Substitutions in an antibody Fv modelled against a nuclear transport factor 2 family protein

The target was a nuclear transport factor 2 family protein from a Geodermatophilaceae bacterium.

Target sequence: MSTPLDLIVAWHDAVRDRDLEAVAGLVHSDVEVGGPKGSGHGVDLIREWVQTSGIGLEIESFLQRGLTFVVGQEATWPDPDAAGGRTQPVAVASVFVVQGARISKILRFDEAEAALEAAGFRSTPN

Starting Fv: VH: EVQLLESGGGLVQPGGSLRLSCAASGFTFSEAAMSWVRQAPGKGLEWVSAIKFRRGRIYYADSVKGRFTISRDNSKNTLYLQMNSLRAEDTAVYYCAKEPLSYEDPDFWGQGTLVTVSS VL: DIQMTQSPSSLSASVGDRVTITCRASQSVGKNLNWYQQKPGKAPKLLIYAADILQSGVPSRFSGSGSGTDFTLTISSLQPEDFATYYCQQLKYAPRTFGQGTKVEIK

Structure prediction before any mutation:
Amino acid sequence: MSTPLDLIVAWHDAVRDRDLEAVAGLVHSDVEVGGPKGSGHGVDLIREWVQTSGIGLEIESFLQRGLTFVVGQEATWPDPDAAGGRTQPVAVASVFVVQGARISKILRFDEAEAALEAAGFRSTPN
Amino acid sequence: EVQLLESGGGLVQPGGSLRLSCAASGFTFSEAAMSWVRQAPGKGLEWVSAIKFRRGRIYYADSVKGRFTISRDNSKNTLYLQMNSLRAEDTAVYYCAKEPLSYEDPDFWGQGTLVTVSS
Amino acid sequence: DIQMTQSPSSLSASVGDRVTITCRASQSVGKNLNWYQQKPGKAPKLLIYAADILQSGVPSRFSGSGSGTDFTLTISSLQPEDFATYYCQQLKYAPRTFGQGTKVEIK
């Protein structure tokens, strides 16, 4: 049986491979999805976002509290002018929540601190 | 408590090879991004190489690309740096570091191991 | 690669002085910038992360500011233990490059 972390890793692999059936199959039908364009619910939103954005995501590291993960990632996008056809990697972060052996929430952020705040992982304010 | 302990430094002639090790404890090693940073005597910090989550993406500074190889053995909680074709400019203290994700995941540095490349 | 340029490369100061060190990135890194202190023979120690957030256990005389390309580390009243070399590091783009360092020496 796959662990919650294994589901998150498999999802990243599916995005890398542009395997939209796997991307959809690893999430709940009403998965919450958030990004720069706002947030919504539904597996069709995540499928469309992955397809149209062309985003590539590599896991750098993560923090886990229960079934909630803050995942540090490097993001790339298609760039026909770049060597290799993709942008230079840039550090981003996402909140993943796993529920019932499927991913129920995927929220993307430009910075790790925003992801930590959204996940409720901040333990000590300054 | 996080501990990082580098070893394998020493004196080597130009063109020679060394393998650095970094023994890690106090965290789940396979889940962390790890890096090597060096500092030549009297000089600043220079990032050398990094290896991400599990066996994720590997990065090298241009100055070492093709000569150095970073690797990790998650079963032994150990990070490695294989250094080949060493040059005088590779003389430095080499630090192993656990890379931070955020302020809730503070970065940790080992004490460093000295590599001296001299004839 | 993103170049990080620190200014000045070194400075001499007396206990009690206000010290300001700047760091400029060759392109915007947002707030993805750390400041480190390094004393001779020791590993670097994180002082400031996210450009302006003080690491736990670091004295309040240290502060950081800036975003984008221009950043400042300030020591409001220099203490004897603050004589060290200071480095900035950007964390937005791989490789995560450092500035060349600023050595703060006793006058």

All structures were computed, and every statement about binding rests on a predicted score for the interface, not on a measurement.

The first variant was L:p.Tyr93Val, in CDR-L3 (H: and L: mark the binder's heavy and light chains, each numbered sequentially). The original tyrosine lay against Val90 on a strand of the target. The substitution was predicted to be harmful, and the starting Fv remained the working design. The variant could not be placed reliably on the target, so its contacts were unknown. A short, branched valine may have been unable to cover the surface reached by the aromatic ring.

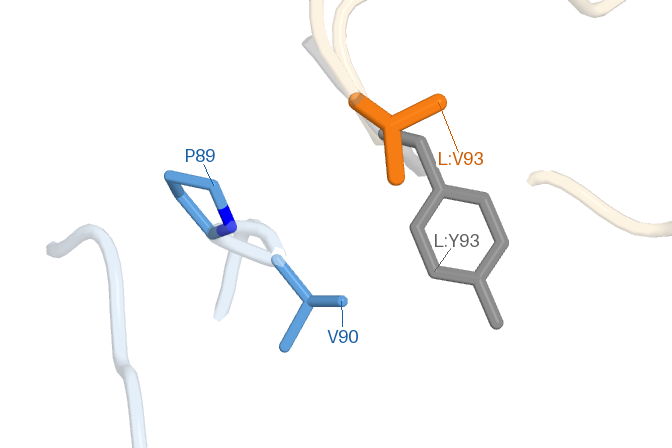
L:p.Tyr93Val is shown beside target Pro89 and Val90, with the old side chain in gray, the new one in orange and target residues in blue. Throughout, dashed lines are the polar contacts of just the one model drawn; some don't hold up in repeat predictions, and the text doesn't count them.

In CDR-H1, H:p.Glu31Leu replaced a glutamate that rested against target Phe62. The modelled interface deteriorated, and the glutamate was kept. No dependable binding geometry emerged for the leucine. Although a hydrophobic residue might seem a natural partner for phenylalanine, this position may be partly exposed to water, which would suit a side chain with a nonpolar stem and a charged tip.

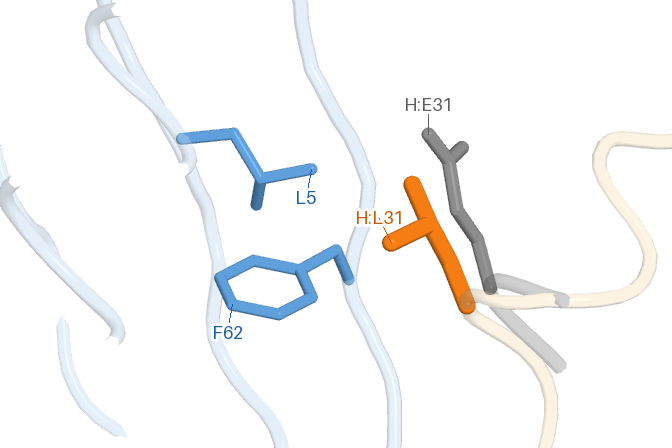
H:p.Glu31Leu is shown with target Leu5 and Phe62.

H:p.Tyr59Lys altered a CDR-H2 tyrosine that lay along target Glu74 and formed a hydrogen bond with it. This variant was a poorer predicted binder and was set aside. Its position on the target was uncertain. Lysine could in principle have paired with the acid, but a flexible charged chain was probably no substitute for a rigid ring that supplied both a contact surface and a well-placed hydroxyl.

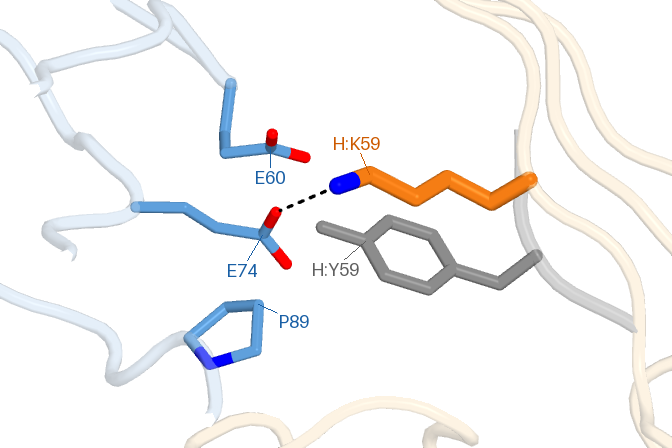
H:p.Tyr59Lys is shown with target Glu60, Glu74 and Pro89.

H:p.Ala32Gln lengthened a CDR-H1 residue that only grazed target Glu60. The substitution was predicted to be harmless but brought no advantage, so the working design retained alanine. The glutamine made no persistent contact with the target, suggesting that the extra atoms were accommodated without finding a partner.

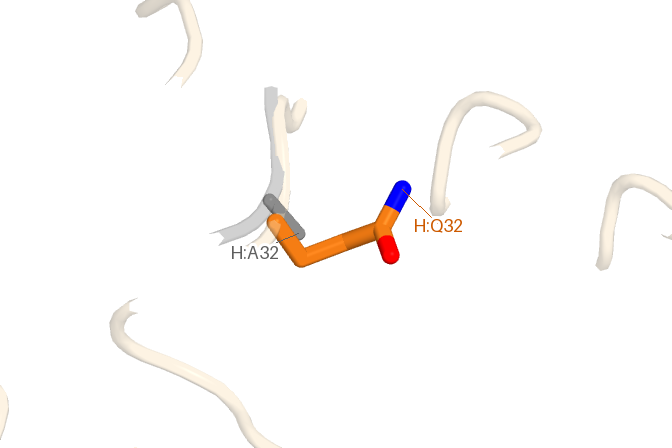
H:p.Ala32Gln is shown with the earlier binder superimposed on the new pose and no target residue near enough to be drawn.

H:p.Arg54Met/L:p.Ala50His changed both chains. The arginine, in CDR-H2, formed a salt bridge with Asp6 on a target helix, while the alanine, in CDR-L2, had marginal contact with target Glu113. The pair was inferior by the score and was not carried forward. The prediction did not settle on a trustworthy complex. Neutral methionine cannot form a salt bridge, which offered one explanation, but the bulkier histidine could also have been responsible.

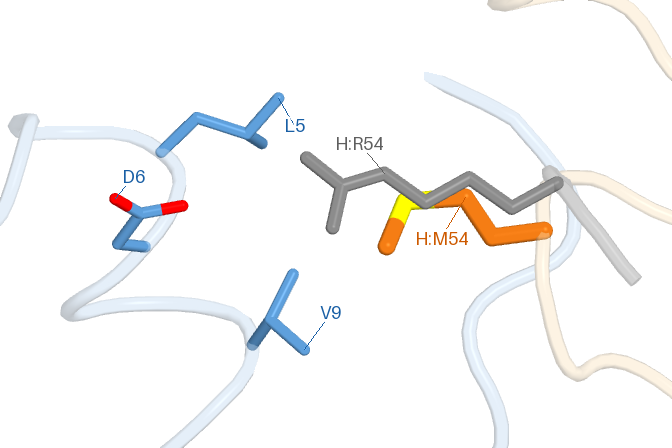
H:p.Arg54Met is shown with target Leu5, Asp6 and Val9.

In CDR-H3, H:p.Leu101Phe replaced a leucine that sat on the target strand residues Phe62, Leu63 and Val70. The modelled interface improved, and this variant became the working design. Phenylalanine preserved those contacts and also reached target Val71, Gly72 and the helical residue Ala112. The larger, flat ring probably filled this nonpolar patch more completely, using the room left by the small glycine and alanine.

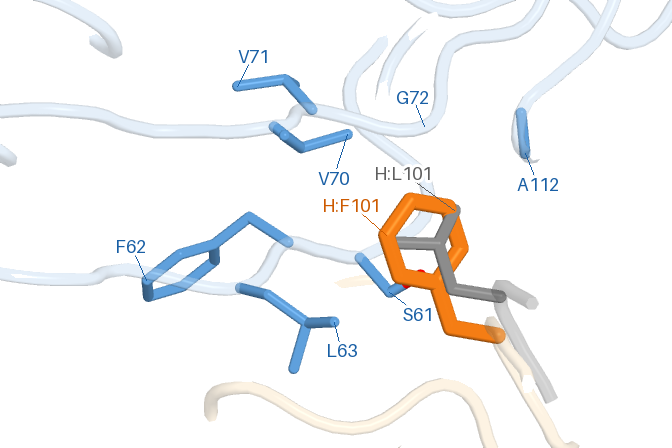
H:p.Leu101Phe is shown among target Phe62, Leu63, Val70, Val71, Gly72 and Ala112.

H:p.Phe101Val addressed the same position, where the ring now spanned target Phe62, Leu63, Val70 to Gly72, and Ala112. The substitution was expected to reduce affinity greatly, and phenylalanine stayed. No reliable arrangement of the complex was obtained. The predicted order of phenylalanine, then leucine, then valine suggested that hydrophobicity alone was insufficient and that the side chain needed enough reach and area to cover the patch.

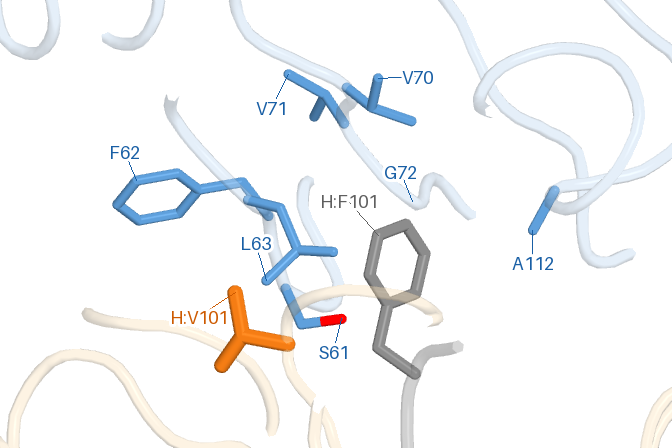
H:p.Phe101Val is superimposed on the earlier design's pose, with target Phe62, Leu63, Val70, Val71, Gly72 and Ala112.

L:p.Tyr93Ser put a small polar residue in place of the CDR-L3 tyrosine that contacted target Val90. The variant was a far poorer predicted binder than the working design and was discarded. Its contacts could not be assigned with confidence. Since neither serine nor the nonpolar valine could stand in for tyrosine, the large ring seemed to matter, whether by covering the target strand or by supporting the shape of its own loop.

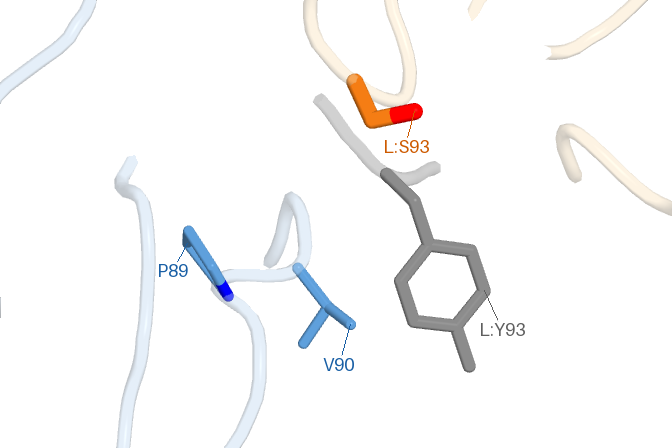
L:p.Tyr93Ser is shown with target Pro89 and Val90.

H:p.Ser102Asn enlarged a CDR-H3 serine that touched Leu116 on a target helix. The substitution was predicted to be harmful and was not adopted. Asparagine contacted both Leu116 and Leu63 of the target, and L:Ile53 gained a contact with target Arg122. However, H:Phe101 lost target Phe62, and H:Asp105 lost target Leu63. The amide may have displaced its neighbours while bringing polar atoms to a nonpolar surface.

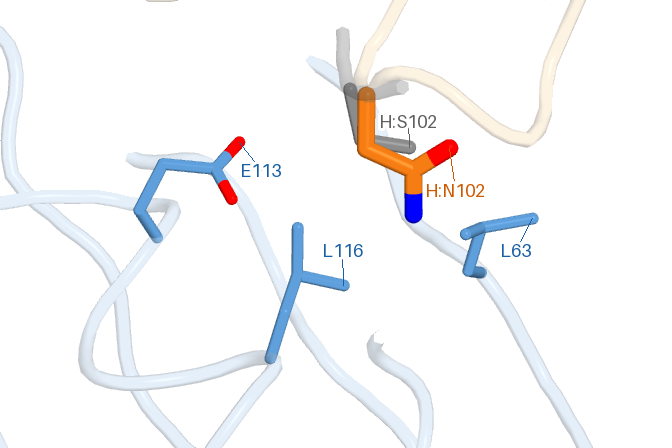
H:p.Ser102Asn is shown with target Leu63, Glu113 and Leu116.

H:p.Tyr103Asp/H:p.Glu104Leu changed adjacent CDR-H3 residues. In the working design the tyrosine only brushed target Glu113, whereas the glutamate formed a salt bridge with target Arg65 and hydrogen bonds with the backbone and side chain of target Ser123. The variant was superior by the score, and both substitutions entered the working design. H:Asp103 formed a salt bridge with target Arg122, despite lying near the like-charged Glu113, and H:Leu104 settled against target Leu63. The glutamate's polar bonds were gone, as were the contacts of H:Ser102 with target Leu116 and of L:Ala50 with target Glu113. The new charge pair and nonpolar contact presumably outweighed these costs, although neither substitution was tested alone.

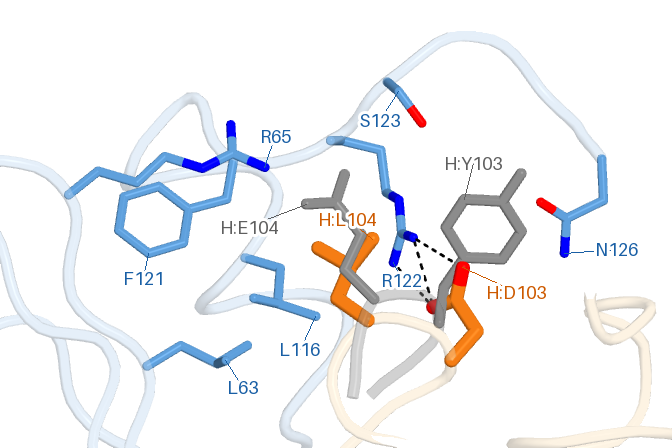
H:p.Tyr103Asp/H:p.Glu104Leu is shown with target Leu63, Arg65, Leu116, Arg122 and Ser123.

H:p.Phe53Trp changed a CDR-H2 residue that contacted Leu5 and Val9 on a target helix and Ile59, Glu60 and Phe62 on a target strand. Its backbone was also hydrogen bonded to that of Glu60. The modelled interface deteriorated, and phenylalanine was retained. Tryptophan kept most of these partners but lost Leu5, and a hydrogen bond to the Ile59 backbone replaced the one to Glu60. H:Phe101 gained target Ser61, but the salt bridge from H:Arg54 to target Asp6 disappeared, along with a contact between L:Tyr93 and target Gln88. The larger ring probably could not fit between helix and strand without shifting the binder.

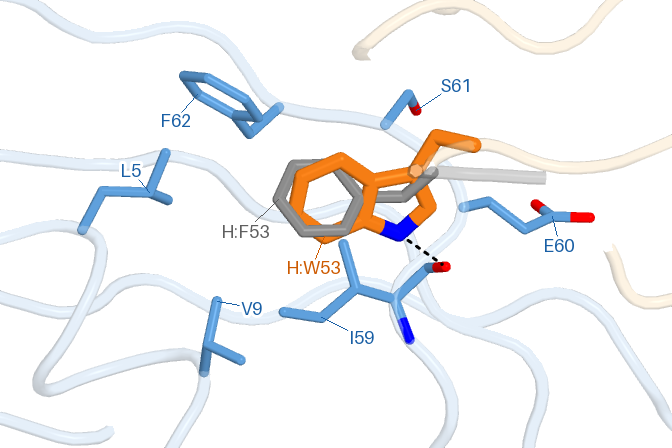
H:p.Phe53Trp is shown with target Leu5, Val9, Ile59, Glu60 and Phe62.

H:p.Phe53Val put a smaller side chain in place of the same ring bridging the target's helix and strand. It was expected to reduce affinity, and the working design was unchanged. Valine preserved the backbone hydrogen bond and the contacts with target Ile59, Glu60 and Phe62, but reached neither Leu5 nor Val9. H:Phe101 gained target Ser61 and lost Val71. Both replacements at H:53 gave up Leu5, suggesting that phenylalanine had the size and shape to engage helix and strand together.

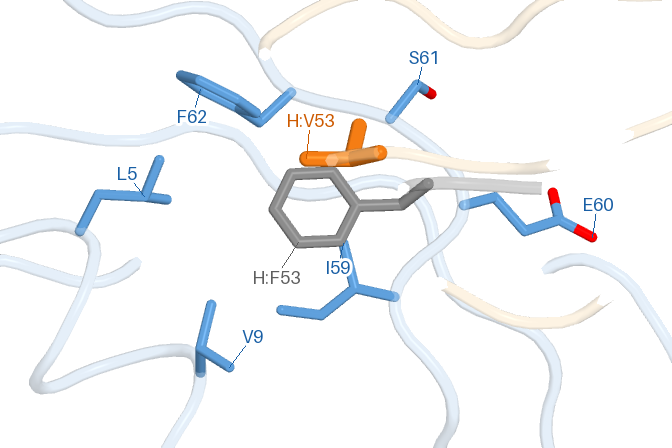
H:p.Phe53Val is shown with target Leu5, Val9, Ile59, Glu60 and Phe62.

L:p.Tyr49Val replaced a framework tyrosine that made only glancing contact with target Ala112. The substitution was predicted to be helpful and was carried into the working design. Valine had no lasting contact with the target, so the contacts did not explain the result. Removing a bulky ring may have given nearby loops more room to settle.

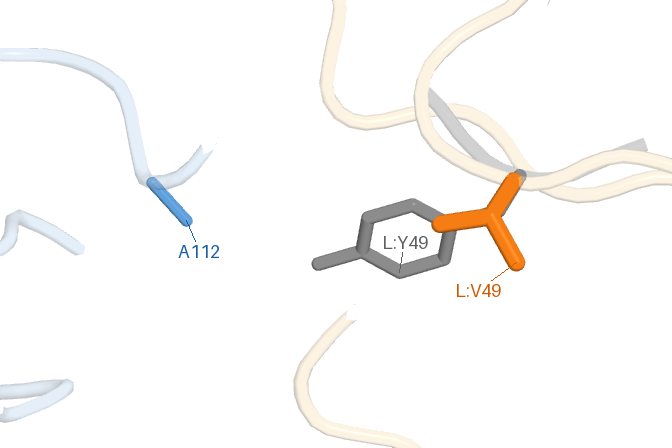
L:p.Tyr49Val is shown with target Ala112.

H:p.Ile58Thr/L:p.Ala94Pro altered a CDR-H2 isoleucine with no consistent target partner and a CDR-L3 alanine at the very edge of contact with target Pro89. The variant was about equal by the score, and neither substitution was retained. Threonine likewise found no partner, while proline lay against target Pro89 and L:Lys92 gained a contact with target Val90. These additions may have been worth little, or the two substitutions may have offset each other.

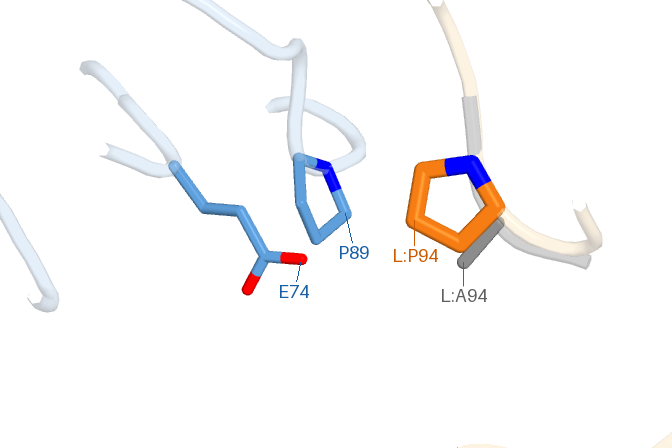
L:p.Ala94Pro is shown with target Glu74 and Pro89.

The best design overall carried H:p.Leu101Phe/H:p.Tyr103Asp/H:p.Glu104Leu/L:p.Tyr49Val. It was a far better predicted binder than the starting Fv, and its interface was modelled with confidence.

Final Fv: VH: EVQLLESGGGLVQPGGSLRLSCAASGFTFSEAAMSWVRQAPGKGLEWVSAIKFRRGRIYYADSVKGRFTISRDNSKNTLYLQMNSLRAEDTAVYYCAKEPFSDLDPDFWGQGTLVTVSS VL: DIQMTQSPSSLSASVGDRVTITCRASQSVGKNLNWYQQKPGKAPKLLIVAADILQSGVPSRFSGSGSGTDFTLTISSLQPEDFATYYCQQLKYAPRTFGQGTKVEIK

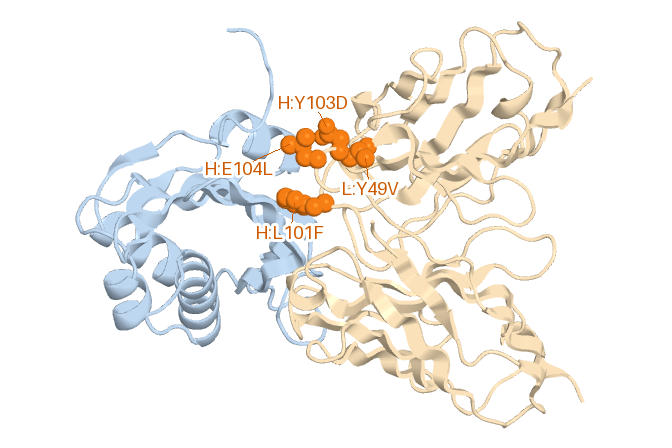
The whole final complex is shown with the target in pale blue, the binder in pale orange and the side chains that differ from the start as orange spheres.

The predictions favored a binder that covered the target's nonpolar strand surface with aromatic rings of suitable size. Phenylalanine was preferred to leucine and valine at H:101, over the patch around target Phe62, Leu63 and Val70. It was also preferred to tryptophan and valine at H:53, between the Leu5 helix and the Glu60 strand. Tyrosine was preferred at L:93, against target Val90, and at H:59, where it bonded to target Glu74. In CDR-H3, an acid at H:103 facing target Arg122 and a leucine at H:104 on target Leu63 were favored as a pair.

Around these residues, the final model met the target's acids with basic and polar groups. H:Arg54 paired with target Asp6, H:Lys52 and L:Arg96 paired with target Glu60, and L:Asn32 and the backbone of L:Lys31 bonded to target Glu111. L:Lys92 also bonded to the target backbone at Ala91 and Asp110. Of these binder residues only H:Arg54 was varied, and never alone, so their individual worth remained uncertain. The predictions also favored valine over tyrosine at L:49, and argued against shrinking the aromatic residues at H:53, H:101 and L:93, introducing tryptophan at H:53 or asparagine at H:102, and placing leucine at H:31 or lysine at H:59.